# Editing a nanobody against ribosomal protein uS17

The target was small ribosomal subunit protein uS17 from Planctomycetota.

Target sequence: MPKRVVSGIVTSDKMSKTRRVEIARLVKHPKYKKYIKQRTVCYAHDENNESGAGDRVEIVESEPLSKLKRWRLVRVIEKSTEVDVAALRAARKGDTQAENEAIEAAHVGEPAAETETPAEA

Starting nanobody, numbered sequentially along the chain: QVQLQESGGGLVQAGGSLRLSCAKSGRTYLIKFMGWFRQAPGKEREFVAAIDWDGGGTNYADSVKGRFTILRDKGMNTAYLQMNSLEPEDTAVYYCAADRLYLSIDDFSGFWGQGTQVTVSS

Predicted structure:
């Protein structure tokens, strides 16, 4: 299968050579013919620690580098500024609040909508 | 704030082509997608096309696949919709949209242009 290349925003750079990257995708709703978003968390290997929180990056699927790290940094598309990081934190705070409200309205479940289990590398 | 400046609409004969432009300005850091929706008289606004601003991946409504192409120029902060083989059914007001639509539960937090009329005559 061809390796997927996707783009997203680095949301954590706390671990050496590992970056938490959030990907937003548009998918077609099967019932209403509307496009809805899906948000996915990917952990990517950044050998040289080139990227930091807030950076917009391109990552590619790779063979597992650890239990959860299945992506590799291709390039930094755009470096963030402190204003950009503040904007990102504010936007994510709103998303988290909406997610928590949805979980409270439904049944008890996992807080984050992730497709893969994160690595703690 | 984010502002969207649309241009390129007009009147064209069936089989013809038009190219729409939409430039974004302001605080555009969180813009992830740009695209177009359209609304014909008496119909709901419908999705036409979108492009991933960073990676360039595209999505199209089935009704326009093969005829419309969405492109972006990151240096100009501008997205383009090339519309070929236009049909009278493509007649609508076309609205540029920017991608904060997917960070909010409500659509009111999205960014929209004022719309441009595209009219396809036979």
């Amino acid at each position: 299968m061809p390796k997927r290349v996707v783009s997203g925003i680095v949301t954590s750079d706390k671990m050496s050579k590992t970056r938490r990257v959030e990907i937003a995708r548009l998918v077609k709703h099967p019932k209403y013919k509307k496009y809805i978003k899906q948000r996915t968390v990917c952990y990517a290997h950044d050998e040289n620690n080139e990227s930091g929180a807030g950076d917009r990056v391109e990552i590619v699927e790779s063979e597992p580098l650890s239990k959860l790290k299945r992506w590799r940094l291709v390039r930094v598309i755009e470096k963030s500024t402190e204003v950009d990081v503040a904007a990102l934190r504010a936007a994510r705070k709103g998303d988290t609040q909406a997610e928590n409200e949805a979980i409270e309205a439904a049944h008890v479940g996992e807080p984050a909508a992730e497709t893969e289990t994160p690595a703690e590398a | 704030q984010v502002q969207l400046q649309e241009s390129g609409g007009g009147l064209v004969q069936a089989g013809g082509s038009l190219r729409l432009s939409c430039a974004k300005s302001g605080r555009t850091y969180l813009i992830k997608f740009m695209g177009w929706f359209r609304q014909a008289p008496g119909k709901e606004r419908e999705f036409v096309a979108a492009i991933d601003w960073d990676g360039g991946g595209t999505n199209y409504a089935d009704s326009v696949k093969g005829r419309f192409t969405i492109l972006r120029d990151k240096g100009m902060n501008t997205a383009y919709l090339q519309m070929n083989s236009l049909e009278p059914e493509d007649t609508a007001v076309y609205y540029c949209a920017a991608d904060r639509l997917y960070l909010s539960i409500d659509d009111f937090s999205g960014f929209w242009g004022q719309g441009t009329q595209v009219t396809v005559s036979s």

All structures and outcomes described here were predicted computationally, and none was tested by experiment.

## CDR1 and CDR2 at the target's strands

The first step changed the nanobody's Leu30 to Ile and Phe33 to Glu in CDR1, and Asp54 to Thr in CDR2. Predicted affinity decreased sharply against the starting design, which served as the reference, the best design so far. Leu30 had rested against the target's helical Ala87 and Leu88, Phe33 had covered target Ala24, Arg25 and Leu26, and Asp54 had formed a salt bridge with target Arg56. The variant could not be placed reliably on the target. Putting a charge on a largely nonpolar patch and removing a salt bridge were both plausible costs, but their shares could not be separated.

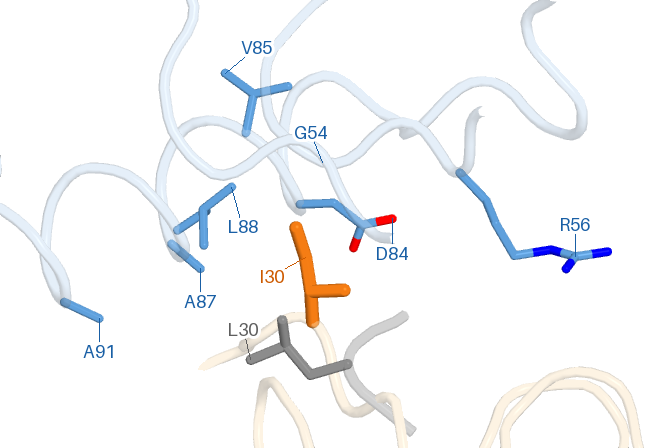
Leu30 to Ile near target Ala87 and Leu88, with the old side chain in gray, the new one in orange and target residues in blue. Each close-up shows one of several predicted models, with close polar atoms joined by dashes; the description keeps to bonds found in a majority of the models.

The next step combined Ile31 to Thr and Phe33 to Ile in CDR1 with Gly55 to Gln in CDR2. The predicted effect was negative. In the reference, the backbones of Ile31 and Gly55 hydrogen-bonded to target Arg56 and Ser7, respectively. The variant's contacts were uncertain. Isoleucine may have covered the patch around target Leu26 less well than a flat ring, although any of the edits could have been responsible.

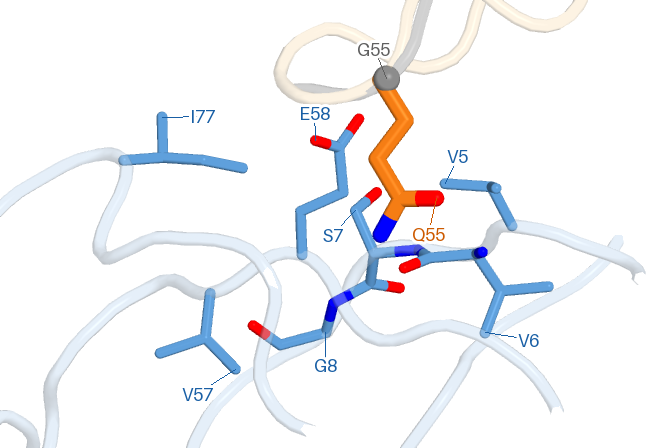
Gly55 to Gln, overlaid on the reference pose, beside target Val5, Val6, Ser7 and Glu58.

## Around target Lys37 and Gly54

Changing Ile105 to Leu in CDR3 left predicted affinity about the same, and the reference was retained. Isoleucine had no consistent partner, whereas leucine lay against target Lys37. Elsewhere, nanobody Tyr60 lost its backbone hydrogen bond to target Tyr35, and nanobody Asp62 lost its salt bridge with target Lys28. The gain and the losses may have cancelled.

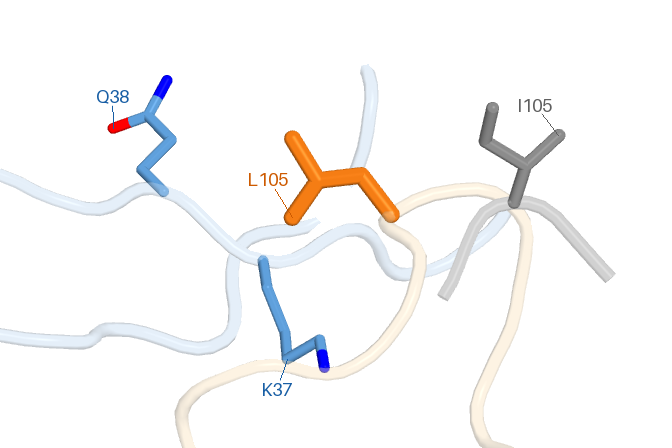
Ile105 to Leu near target Lys37 and Gln38, with the earlier nanobody overlaid on the new pose.

When Tyr29 in CDR1 was changed to Ser, predicted affinity decreased. The tyrosine had leaned on target Arg56 and Asp84, with its hydroxyl bonding to the backbone of target Gly54 and its own backbone bonding to Arg56. No dependable pose emerged for the variant. Serine also carries a hydroxyl, but was probably too short to reach the same partner or replace the ring's packing.

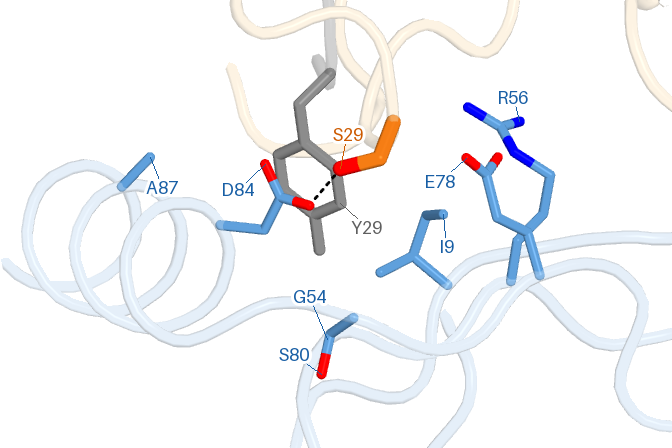
Tyr29 to Ser among target Gly54, Arg56 and Asp84.

A step across the loops changed Leu30 to Ile, Asn59 to Tyr and Tyr102 to Phe, with a negative predicted effect. Leu30 had touched the target's helix, Asn59 in CDR2 had met target Tyr35, and Tyr102 in CDR3 had only grazed target Lys37. With the variant's placement unresolved, the contacts did not reveal which edit mattered.

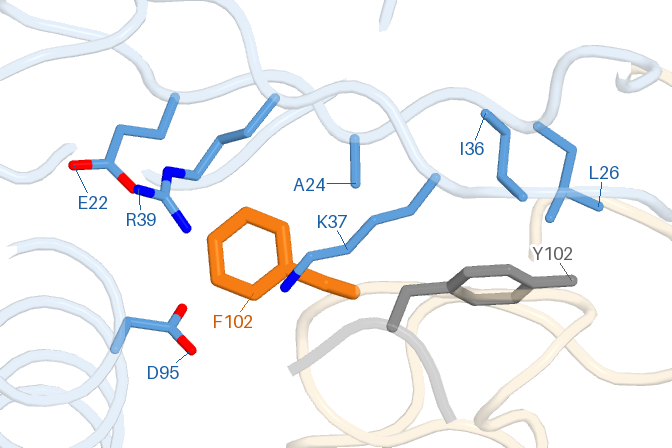
Tyr102 to Phe, overlaid on the reference pose, near target Glu22, Lys37 and Arg39.

The single edit Tyr29 to Phe decreased predicted affinity. Phenylalanine preserved the ring but lacked the hydroxyl that had bonded to target Gly54, and the complex was no longer modelled with confidence. Together with the serine result, this suggested that the site needed a hydroxyl held at the far end of a ring.

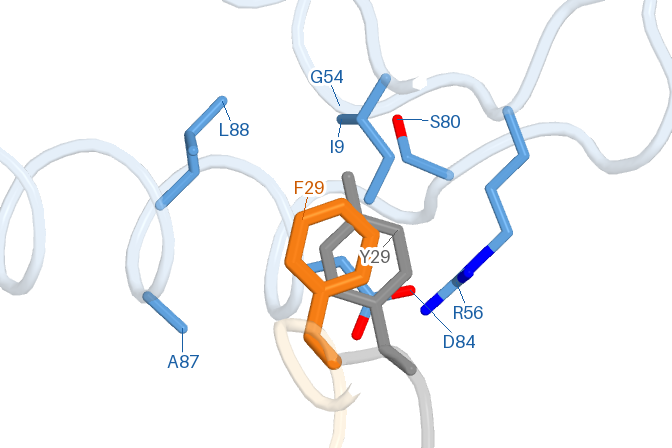
Tyr29 to Phe beside target Gly54, Arg56 and Asp84.

## The strand bearing target Ser7 and Ile9

The following step changed Lys32 to Leu in CDR1, Gly55 to Gln in CDR2 and Ile105 to Leu in CDR3. Predicted affinity increased, and all three edits entered the reference. Lys32 had hydrogen-bonded to target Ser7 and touched Ala24, whereas Leu32 settled against target Ile9, pairing nonpolar side chains. Gly55 had offered only a backbone bond to Ser7. Gln55 packed against target Val6 and Ser7 and hydrogen-bonded to the backbones of Val5 and Ser7, as well as the Ser7 side chain. Leu105 merely brushed target Lys37.

The pose also shifted, and nanobody Asn59 and Tyr60 lost their contacts with target Tyr35. Glutamine's amide can both donate and accept hydrogen bonds, which may have suited the strand's backbone. Since Ile105 to Leu had been neutral alone, the other edits were likelier contributors, but neither was isolated, and Gln55 had also appeared in an unfavorable combination.

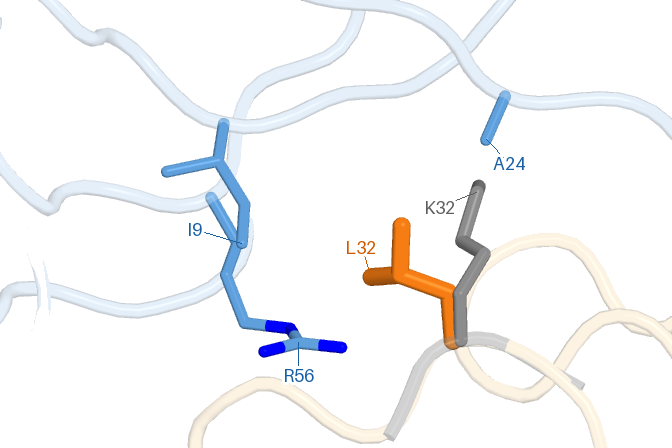
Lys32 to Leu near target Ile9, Ala24 and Arg56, with the earlier nanobody overlaid on the new pose.

## CDR1 and the patch around target Leu26 and Tyr35

On this new reference, Tyr29 to Ser had a strongly negative predicted effect. Tyrosine had kept its bond to target Gly54 through the shift and now packed against Gly54 and Asp84. The serine variant had no trustworthy pose, again consistent with insufficient reach.

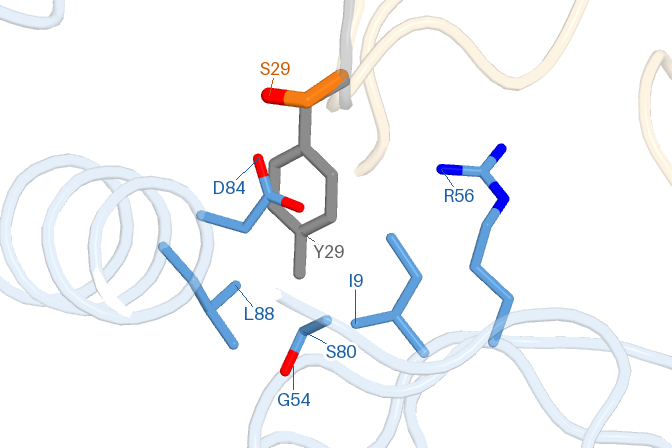
Tyr29 to Ser, overlaid on the reference pose, near target Gly54, Arg56 and Asp84.

With Gly26 to Val in CDR1, predicted affinity decreased steeply. Gly26 had made no stable target contact, and the variant's position was uncertain, so contacts offered no explanation. Glycine permits backbone angles that valine disfavors, and the loop may have depended on them.

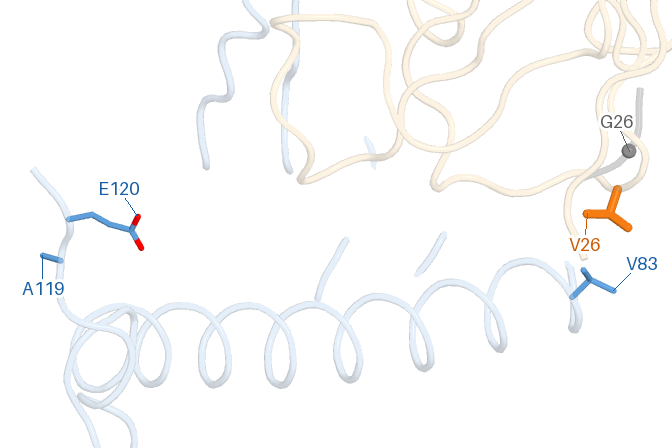
Gly26 to Val with target Val83, Ala119 and Glu120.

Next came Phe108 to Glu in CDR3, whose predicted effect was large and negative. The ring had rested on target Leu26, and no reliable arrangement was found after the edit. A carboxylate is costly to remove from water, and a leucine neighbor would probably have offered little in return.

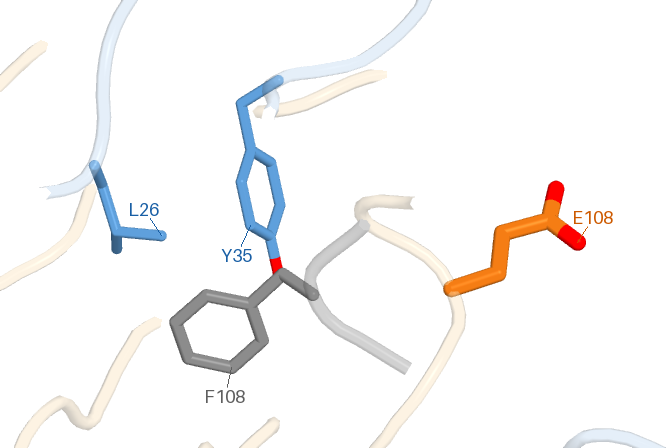
Phe108 to Glu, overlaid on the reference pose, beside target Leu26 and Tyr35.

Changing Tyr29 to Trp greatly decreased predicted affinity. The fit against target Gly54 and Asp84 gave way to an uncertain pose. Tryptophan is bulkier and lacks the hydroxyl, so aromatic character alone again appeared insufficient.

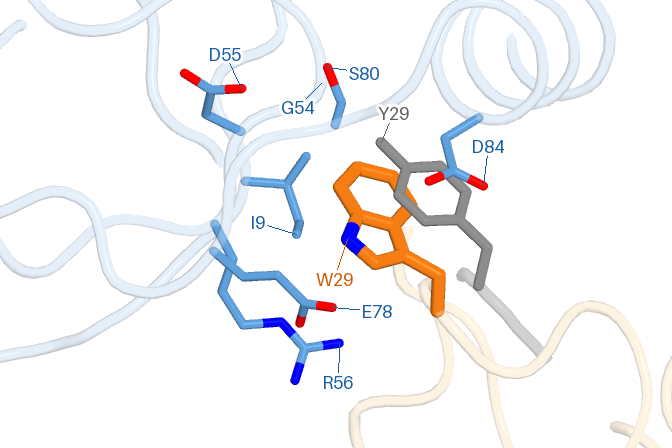
Tyr29 to Trp among target Gly54, Arg56, Ser80 and Asp84.

Changing Asp107 to Ala in CDR3 greatly increased predicted affinity, and this variant became the reference. Aspartate had only skimmed target Lys34 and Tyr35, while alanine nestled against Tyr35 and Ile36. Nanobody Leu105 gained a backbone-to-backbone hydrogen bond with target Lys37, Asn59 returned to target Tyr35, and Gln55 exchanged a hydrogen bond to target Ser7 for one to Glu58. Nanobody Leu103 lost its backbone bond to Lys37. Replacing a poorly paired charge with a methyl group probably let CDR3 lie closer to the target strand.

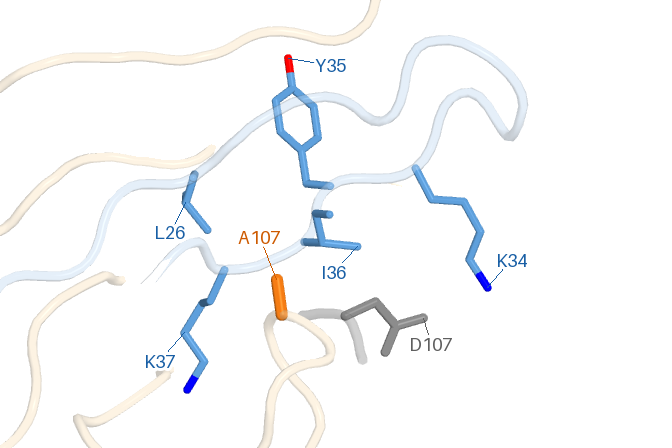
Asp107 to Ala near target Lys34, Tyr35, Ile36 and Lys37.

Tyr29 to Ser was then applied to the Ala107 reference, and the predicted effect was strongly negative. This time the new contacts could be read. Ser29 kept the backbone bond to target Arg56 and formed a hydrogen bond to Asp84, but the bond to Gly54 and the ring's packing disappeared. Nanobody Asp54 and Gln55 also lost packing against target Ile77 and Ser7, respectively. The new bond apparently could not replace what tyrosine had supplied.

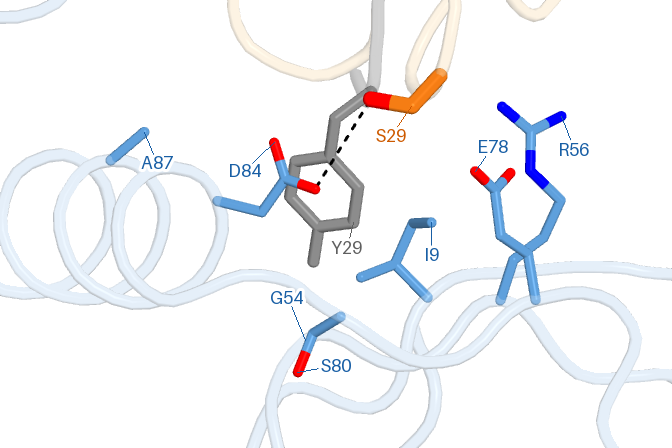
Tyr29 to Ser with target Gly54, Arg56 and Asp84.

## CDR3 between target Glu22 and Lys37

After the edit Leu103 to Asp, predicted affinity increased, and the change was carried forward. Leucine had scarcely met target Lys37, whereas Asp103 made a backbone hydrogen bond to it. Nanobody Leu101 gained packing against target Glu22, although Leu30 and Tyr102 left target Leu88 and Ser104 lost its backbone bond to Lys37. Asp103 formed no salt bridge, so the benefit may have come from a reseated loop or from replacing a little-used nonpolar side chain.

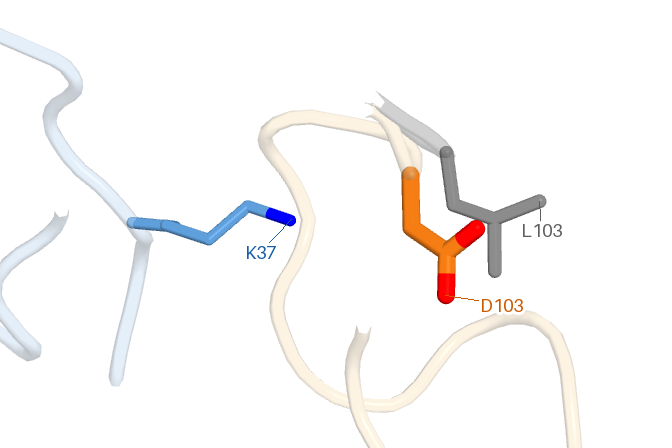
Leu103 to Asp beside target Lys37.

The step from Leu101 to Trp brought a large decrease in predicted affinity. Leucine had fitted against target Ile9 and Glu22. Tryptophan kept those partners, reached target Ile23, Ala24, Arg39 and Leu88, and made backbone bonds to Lys37 and Arg39. Nanobody Arg27 also gained a salt bridge with target Asp84. However, nanobody Tyr29, Asp54 and Gln55 lost packing against target Gly54, Ile77 and Ser7, respectively. The large ring may have gained local contacts by displacing CDR1 and CDR2.

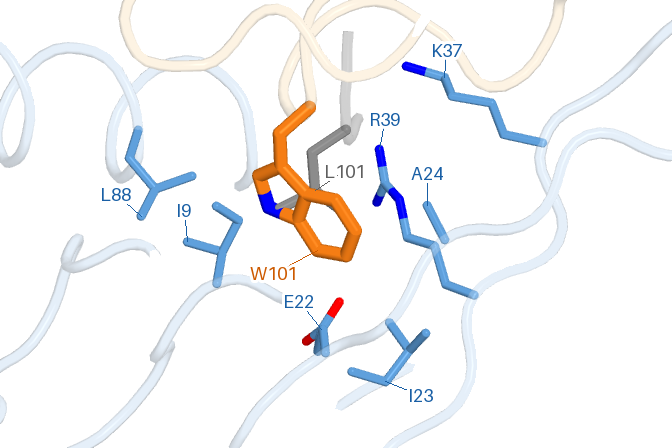
Leu101 to Trp among target Ile9, Glu22, Lys37, Arg39 and Leu88.

For Leu101 to Tyr, the predicted effect was also strongly negative. Tyrosine retained leucine's partners, hydrogen-bonded to target Glu22, touched Arg39 and Leu88, and made the same backbone bonds as tryptophan. Yet nanobody Tyr29 and Asp54 lost the same packing as before, and Gln55 lost its bond to target Glu58. Both aromatic edits suggested that extra contacts here came at the expense of the other loops.

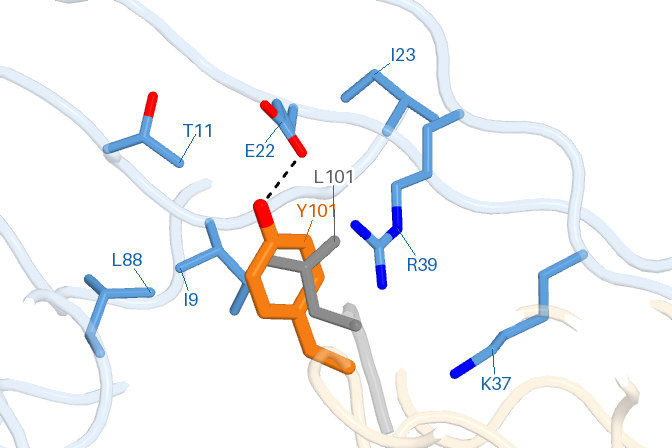
Leu101 to Tyr among target Ile9, Glu22, Arg39 and Leu88.

## The whole interface

The best design carried Lys32 to Leu, Gly55 to Gln, Leu103 to Asp, Ile105 to Leu and Asp107 to Ala. Its predicted affinity was far higher than that of the starting nanobody, and its interface was modelled with confidence.

Final sequence: QVQLQESGGGLVQAGGSLRLSCAKSGRTYLILFMGWFRQAPGKEREFVAAIDWDQGGTNYADSVKGRFTILRDKGMNTAYLQMNSLEPEDTAVYYCAADRLYDSLDAFSGFWGQGTQVTVSS

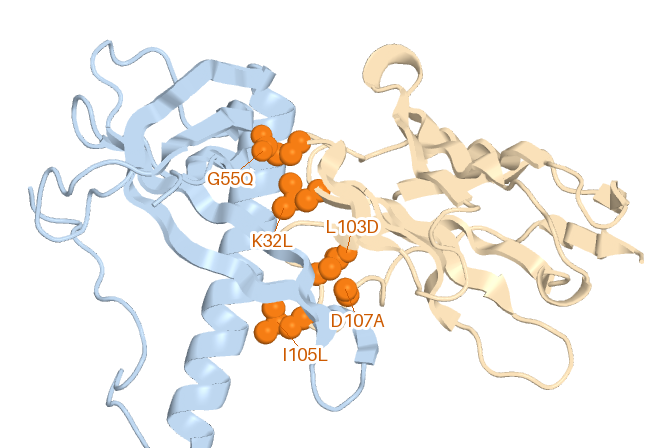
The final complex, with the target in pale blue, the nanobody in pale orange and side chains that differ from the start as orange spheres.

In CDR1, the predictions favored tyrosine at position 29, with its ring against target Gly54 and Asp84 and its hydroxyl bonded to Gly54. The best design also placed nonpolar Leu32 on target Ile9, aromatic Phe33 across target Ala24 to Leu26, acidic Asp54 beside target Arg56, and the amide-bearing Gln55 near target Val6, Ser7 and Glu58, although these positions were only edited in combination.

In CDR3, the predictions favored a medium-sized leucine at 101, aspartate over leucine at 103, a small uncharged alanine at 107 against target Tyr35 and Ile36, and phenylalanine at 108 on target Leu26. This loop held target Lys37 through a salt bridge from Asp99 and backbone bonds from Arg100, Asp103 and Leu105, while Tyr102 spanned target Glu22 and the helix. The predictions disfavored replacing nanobody Tyr29, exchanging Gly26 for valine, placing acids at 107 or 108, and putting a large aromatic at 101, even when it added contacts.